User: A glutamate on one of the target's helices sits where the starting nanobody's CDR3 side chains and backbone converge. The target is a histidine kinase from a Planctomycetota bacterium, possibly just one domain of it.

Target: MKRQTDAHLEALKQELRVTINELNLLHHPVYPGDPKRIREMELMVAELRQAIGERRALLNAPAPSTPHPG

Starting nanobody: QVQLQESGGGLVQAGGSLTLSCAVSGLIDSIGTIGWFRQAPGKEREFVAAIYWDRPSTYYTDSVKGRFTISRDNAKNTVFLQMNSLKPEDTAVYYCAASKSYTLLRFRNPSEINYWGQGTQVTVSS

How do they fit together?

Advisor: The structures and every effect on binding here are computed predictions, not measurements. With each chain numbered sequentially rather than by an antibody scheme, that glutamate is the target's E15. The binder's CDR3 reaches it and the neighbouring helical surface, while CDR2 meets the target's H8, E47, A51 and E54. Each mutant is compared with the baseline, the best design so far.

User: In the binder's CDR3, Y102 lies against the target's H8, A11 and L12, with its backbone hydrogen-bonded to E15. I113 has no steady contact. What is the net effect of Y102→L with I113→Y?

Advisor: A large predicted loss in binding. The mutant has no reliable placement on the target. Leucine may cover that patch less well than a broad aromatic ring, but either mutation could be responsible.

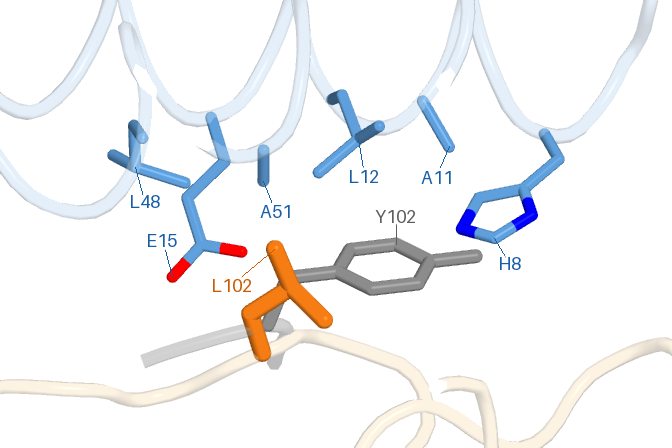
Y102→L overlaid on the baseline pose near the target's H8, A11, L12 and E15, with the old side chain gray, the new one orange and target residues blue. These views use one predicted model apiece and draw its polar contacts as dashes; a bond that most other predictions lack is treated as absent in the text.

User: The binder's R55, in CDR2, rests on A51 and forms a salt bridge with E54. Its R106, in CDR3, pairs with E15 and E22, hydrogen-bonds to T19 and touches M44. Would ordering R55→G with R106→F give me a better binder?

Advisor: No, it is predicted to be far worse, and no convincing pose emerges. Both mutations remove positive charge facing target glutamates, a likely cost, though their shares cannot be separated.

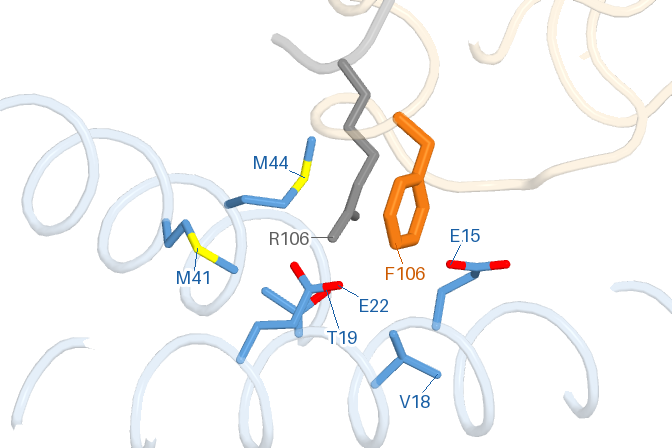
R106→F among the target's E15, T19, E22 and M44.

User: D54, in the binder's CDR2, sits against the target's H8. Should D54→T with Y102→R, replacing the ring beside H8, A11 and L12, count as a gain-of-binding mutant?

Advisor: No, it is predicted to lose heavily, and its position on the target becomes uncertain. Both mutations alter the surroundings of H8, so neither can be singled out from this pair.

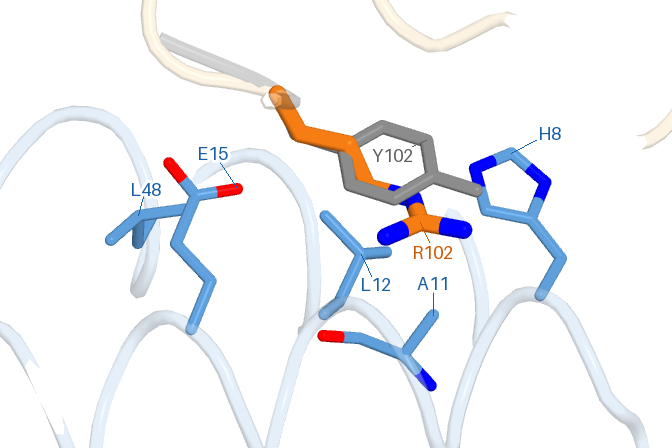
Y102→R overlaid on the baseline pose beside the target's H8, A11, L12 and E15.

User: The binder's S101, in CDR3, hydrogen-bonds to the target's E15. Is S101→N, together with D54→A next to H8, predicted to improve on the baseline?

Advisor: No, it is a big step backward, with no dependable docking. Alanine drops the carboxylate near H8, and asparagine may place its hydrogen-bond donor poorly for E15. Either could matter.

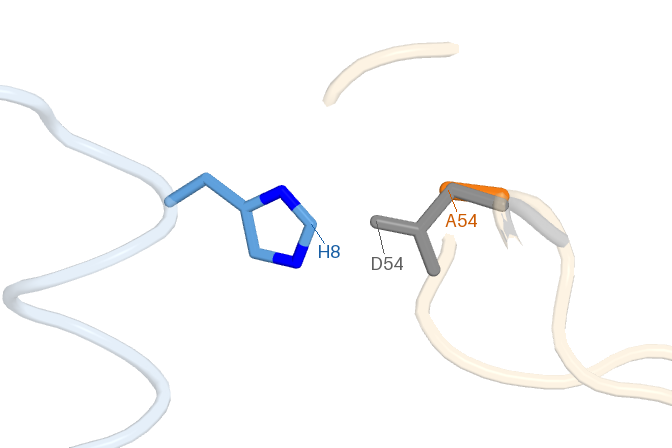
D54→A overlaid on the baseline pose next to the target's H8.

User: Further along CDR3, the backbone of L104 hydrogen-bonds to the target's E47, and L105 nestles against L43 and M44. Predict the consequence of L104→R with L105→P for target engagement.

Advisor: Probably much weaker engagement. No trustworthy pose is found. Proline could bend the loop and give up leucine's hydrophobic fit, although the arginine may contribute too.

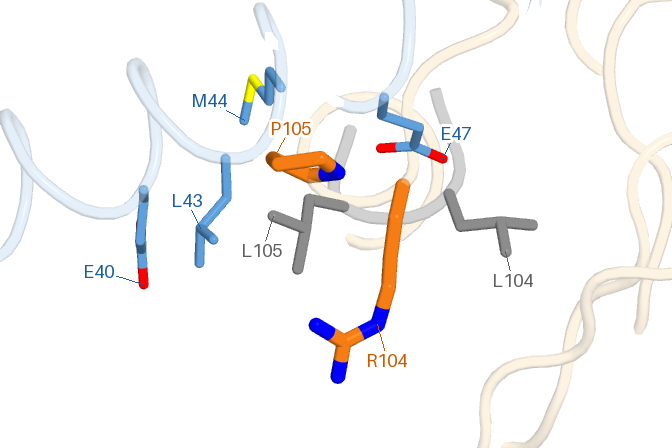
L104→R and L105→P overlaid on the baseline pose near the target's E40, L43, M44 and E47.

User: Back to the binder's R106, which reaches E15, T19, E22 and M44. What is the net effect of R106→P alone?

Advisor: A predicted loss in binding. Proline makes no lasting contact, the pose shifts, and the binder's T103 loses its hydrogen bond to E15. The long, positive arginine probably anchors the loop among the glutamates, though proline's backbone constraint may add to the cost.

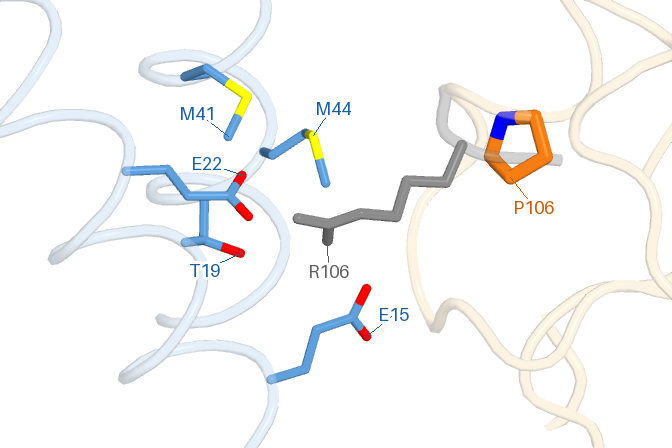
R106→P with the target's E15, T19, E22, M41 and M44.

User: The binder's T103 hydrogen-bonds to E15 and fits against M44, E47 and L48. S111, also in CDR3, has no steady contact. Would ordering T103→S with S111→D give me a better binder?

Advisor: Yes, a better one by prediction, and both mutations enter the baseline. S103 hydrogen-bonds to the target's E47 in place of threonine's former contacts, while D111 stays off the target. Shedding a methyl group may let the hydroxyl turn toward E47, but an indirect effect of D111 is also possible.

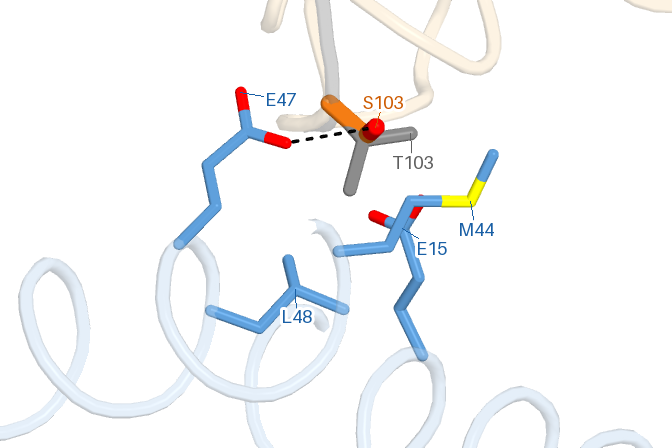
T103→S among the target's E15, M44, E47 and L48.

User: In this baseline, the binder's D54 only grazes H8. Should D54→T alone count as a gain-of-binding mutation?

Advisor: No, the computed loss is large. T54 has no steady contact with the target. Losing so light a touch hardly explains the result, so aspartate's charge or its influence on the CDR2 loop may be what matters.

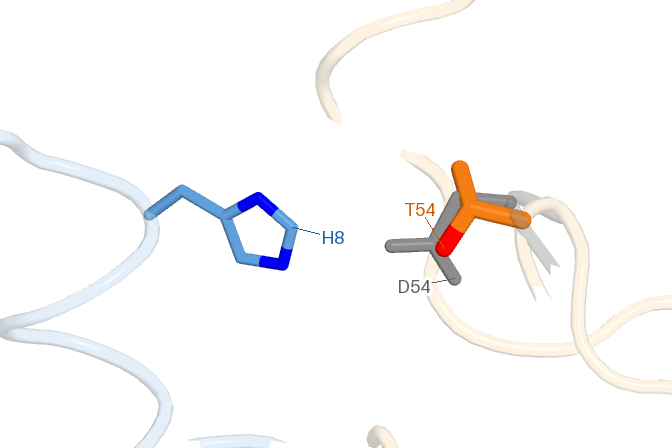
D54→T beside the target's H8.

User: At that same glancing contact with H8, is D54→S predicted to be an improvement?

Advisor: No, it is a major step backward, and the binder has no well-defined pose. Serine lacks threonine's branching yet also fares badly, which suggests that the missing carboxylate is the problem.

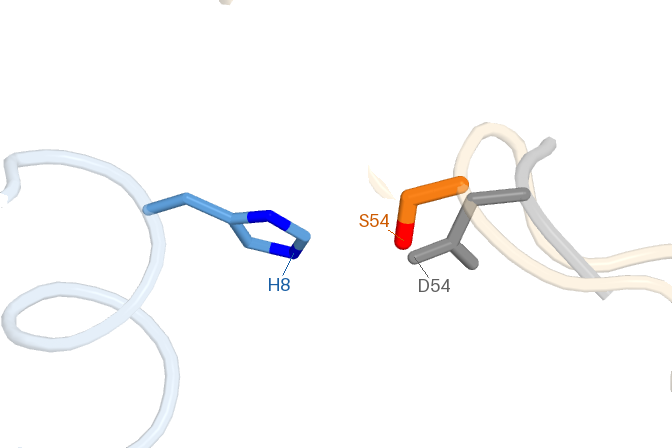
D54→S beside the target's H8.

User: The binder's S101 still bonds to E15, and L105 still lies on L43 and M44. Predict the consequence of S101→N with L105→D.

Advisor: Probably far weaker engagement, with no credible placement. Aspartate would put a negative charge on a hydrophobic patch flanked by the target's E40 and E47. However, S101→N also appears in an earlier poor mutant, so the cause stays ambiguous.

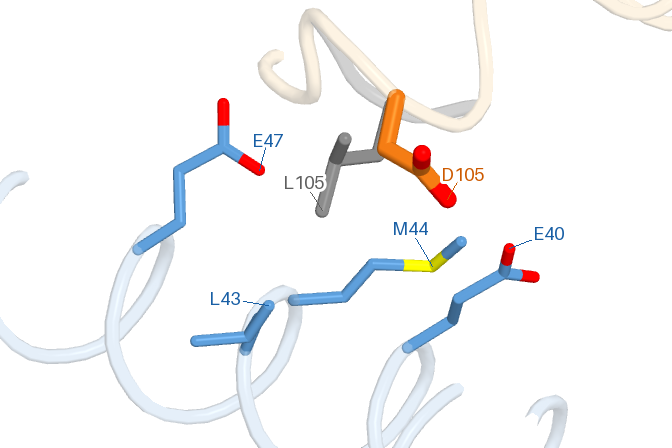
L105→D overlaid on the baseline pose near the target's E40, L43, M44 and E47.

User: What is the net effect of S101→F alone, replacing the hydroxyl that bonds to the target's E15?

Advisor: A net loss in predicted binding. F101 leans on E15 without the hydrogen bond. The binder's S103 gains a backbone hydrogen bond to E15, but Y102 loses touch with A11. The ring seems to be accommodated at the price of a less favorable loop fit.

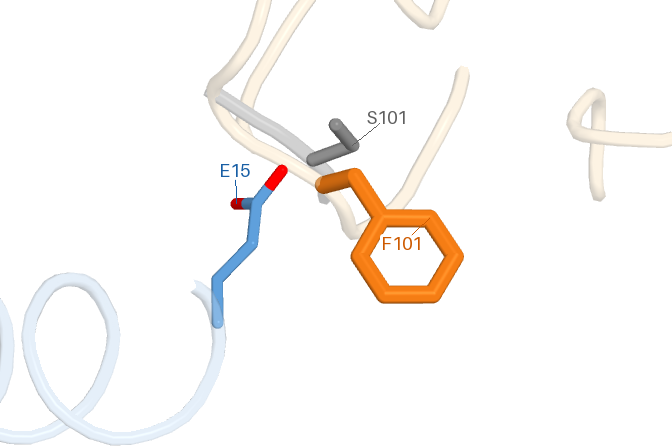
S101→F next to the target's E15.

User: T33, in the binder's CDR1, has no steady target contact. Would ordering T33→S give me a better binder?

Advisor: No, the prediction is a worse one. S33 also stays clear of the target, so contacts do not explain it. Threonine may help support the binding loops.

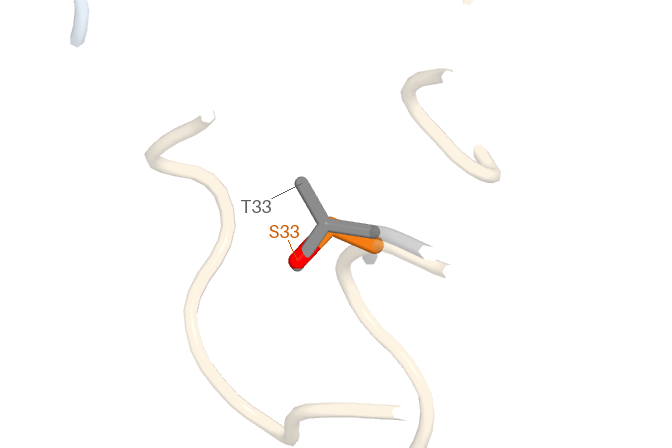
T33→S, with no target residue close enough to be drawn.

User: The binder's Y102 still covers H8, A11 and L12, its backbone bonded to E15. Should Y102→R alone count as a gain-of-binding mutation?

Advisor: No, it is expected to lose a great deal of binding, and no reliable pose remains. Here the effect belongs to this position alone. A flexible, charged chain is probably a poor substitute for a flat ring on this largely nonpolar patch, and the earlier leucine mutant is consistent with a preference for the ring.

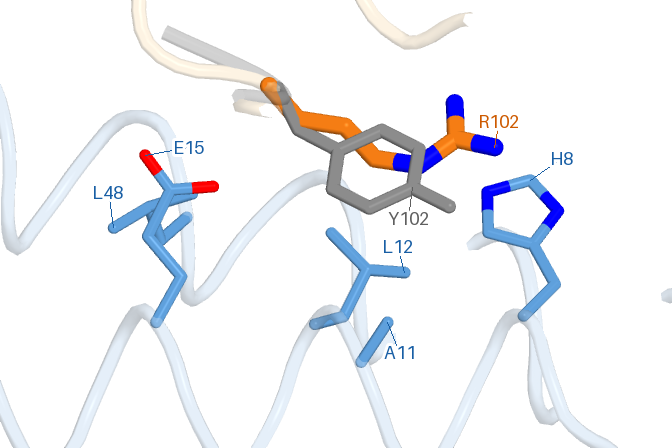
Y102→R overlaid on the baseline pose near the target's H8, A11, L12, E15 and L48.

User: The binder's S103 hydrogen-bonds to the target's E47. Is S103→E predicted to improve on the baseline?

Advisor: No, it falls far behind, without a settled pose. A longer, negative side chain between the target's E15 and E47 likely brings repulsion and crowding, where serine or threonine can donate a hydrogen bond.

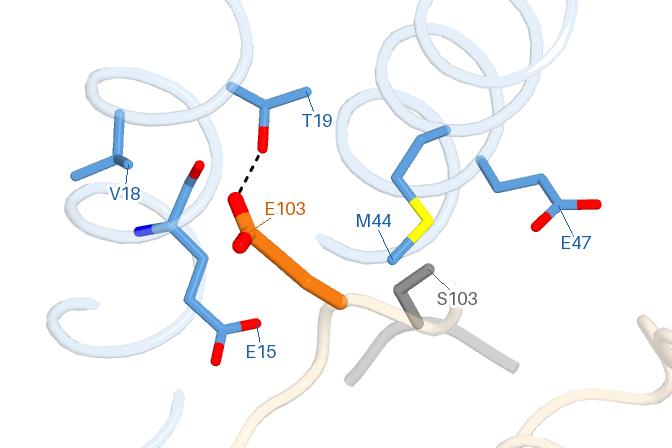
S103→E among the target's E15, T19, M44 and E47.

User: Predict the consequence of S101→R, again replacing the binder's hydrogen-bonding serine beside E15.

Advisor: Probably much weaker engagement, and the placement is uncertain. Opposite charge is evidently not enough. Together with the phenylalanine and asparagine mutants, this suggests that the position suits a short hydroxyl side chain better than anything larger.

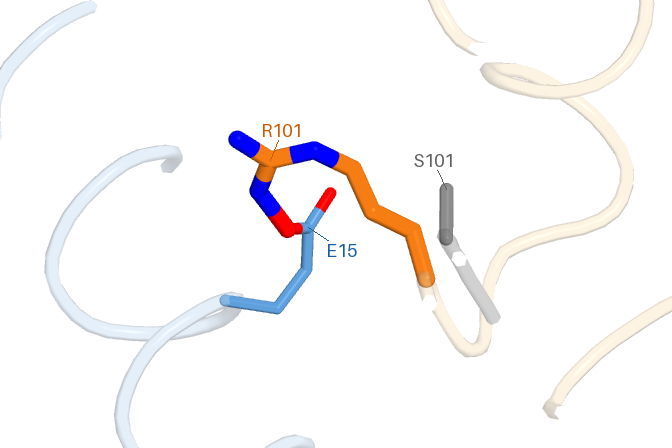
S101→R next to the target's E15.

User: Y52, in the binder's CDR2, hydrogen-bonds to the target's E47 and presses against it. What is the net effect of Y52→N?

Advisor: A net gain in predicted binding, so it joins the baseline. N52 has no steady target contact, and its own interactions therefore cannot explain the gain. Removing the ring may give CDR2 and CDR3 more room to settle. In the resulting model, the binder's D54 hydrogen-bonds to H8 as well as resting on it.

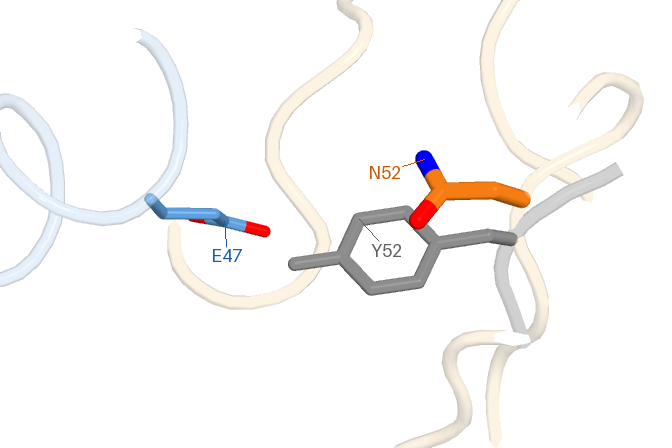
Y52→N near the target's E47.

User: Which design is best overall?

Advisor: The one carrying Y52→N, T103→S and S111→D. It is predicted to bind far better than the starting nanobody, though confidence in its modelled interface is only moderate.

Final nanobody: QVQLQESGGGLVQAGGSLTLSCAVSGLIDSIGTIGWFRQAPGKEREFVAAINWDRPSTYYTDSVKGRFTISRDNAKNTVFLQMNSLKPEDTAVYYCAASKSYSLLRFRNPDEINYWGQGTQVTVSS

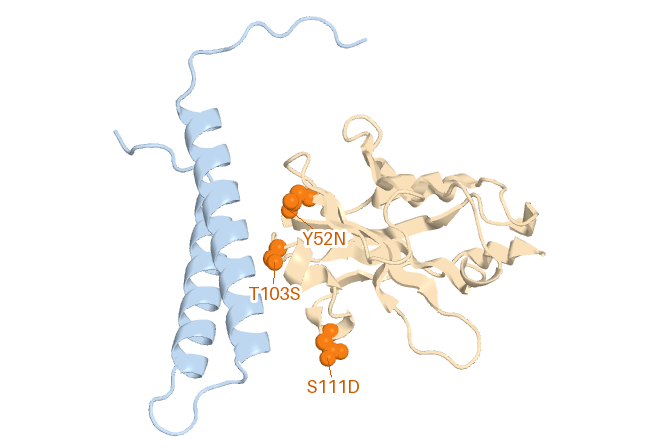
The final complex, with the target pale blue, the binder pale orange and the side chains that differ from the start as orange spheres.

User: What does this target want from a binder?

Advisor: The predictions favor a CDR3 that offers hydrogen-bond donors to the target's glutamates and covers the nonpolar patches beside them. The target's E15 is met by the binder's small S101, the backbone of Y102 and the long, positive R106, which also reaches T19, E22 and M44. The target's E47 takes hydrogen bonds from S103 and the backbone of L104, with serine at 103 tested only alongside D111. An aromatic ring at 102 suits H8, A11 and L12, and a hydrophobic L105 suits L43 and M44.

In CDR2, the predictions favor aspartate at 54 beside H8, asparagine over tyrosine at 52, and keeping R55 paired with E54. The cases for R55, L104 and L105 rest on contacts and double mutants only.

They disfavor bulk at 101, arginine at 102, an acid at 103, proline at 106, and serine or threonine at 54. Even away from the interface, they favor keeping threonine at 33 rather than trimming it to serine.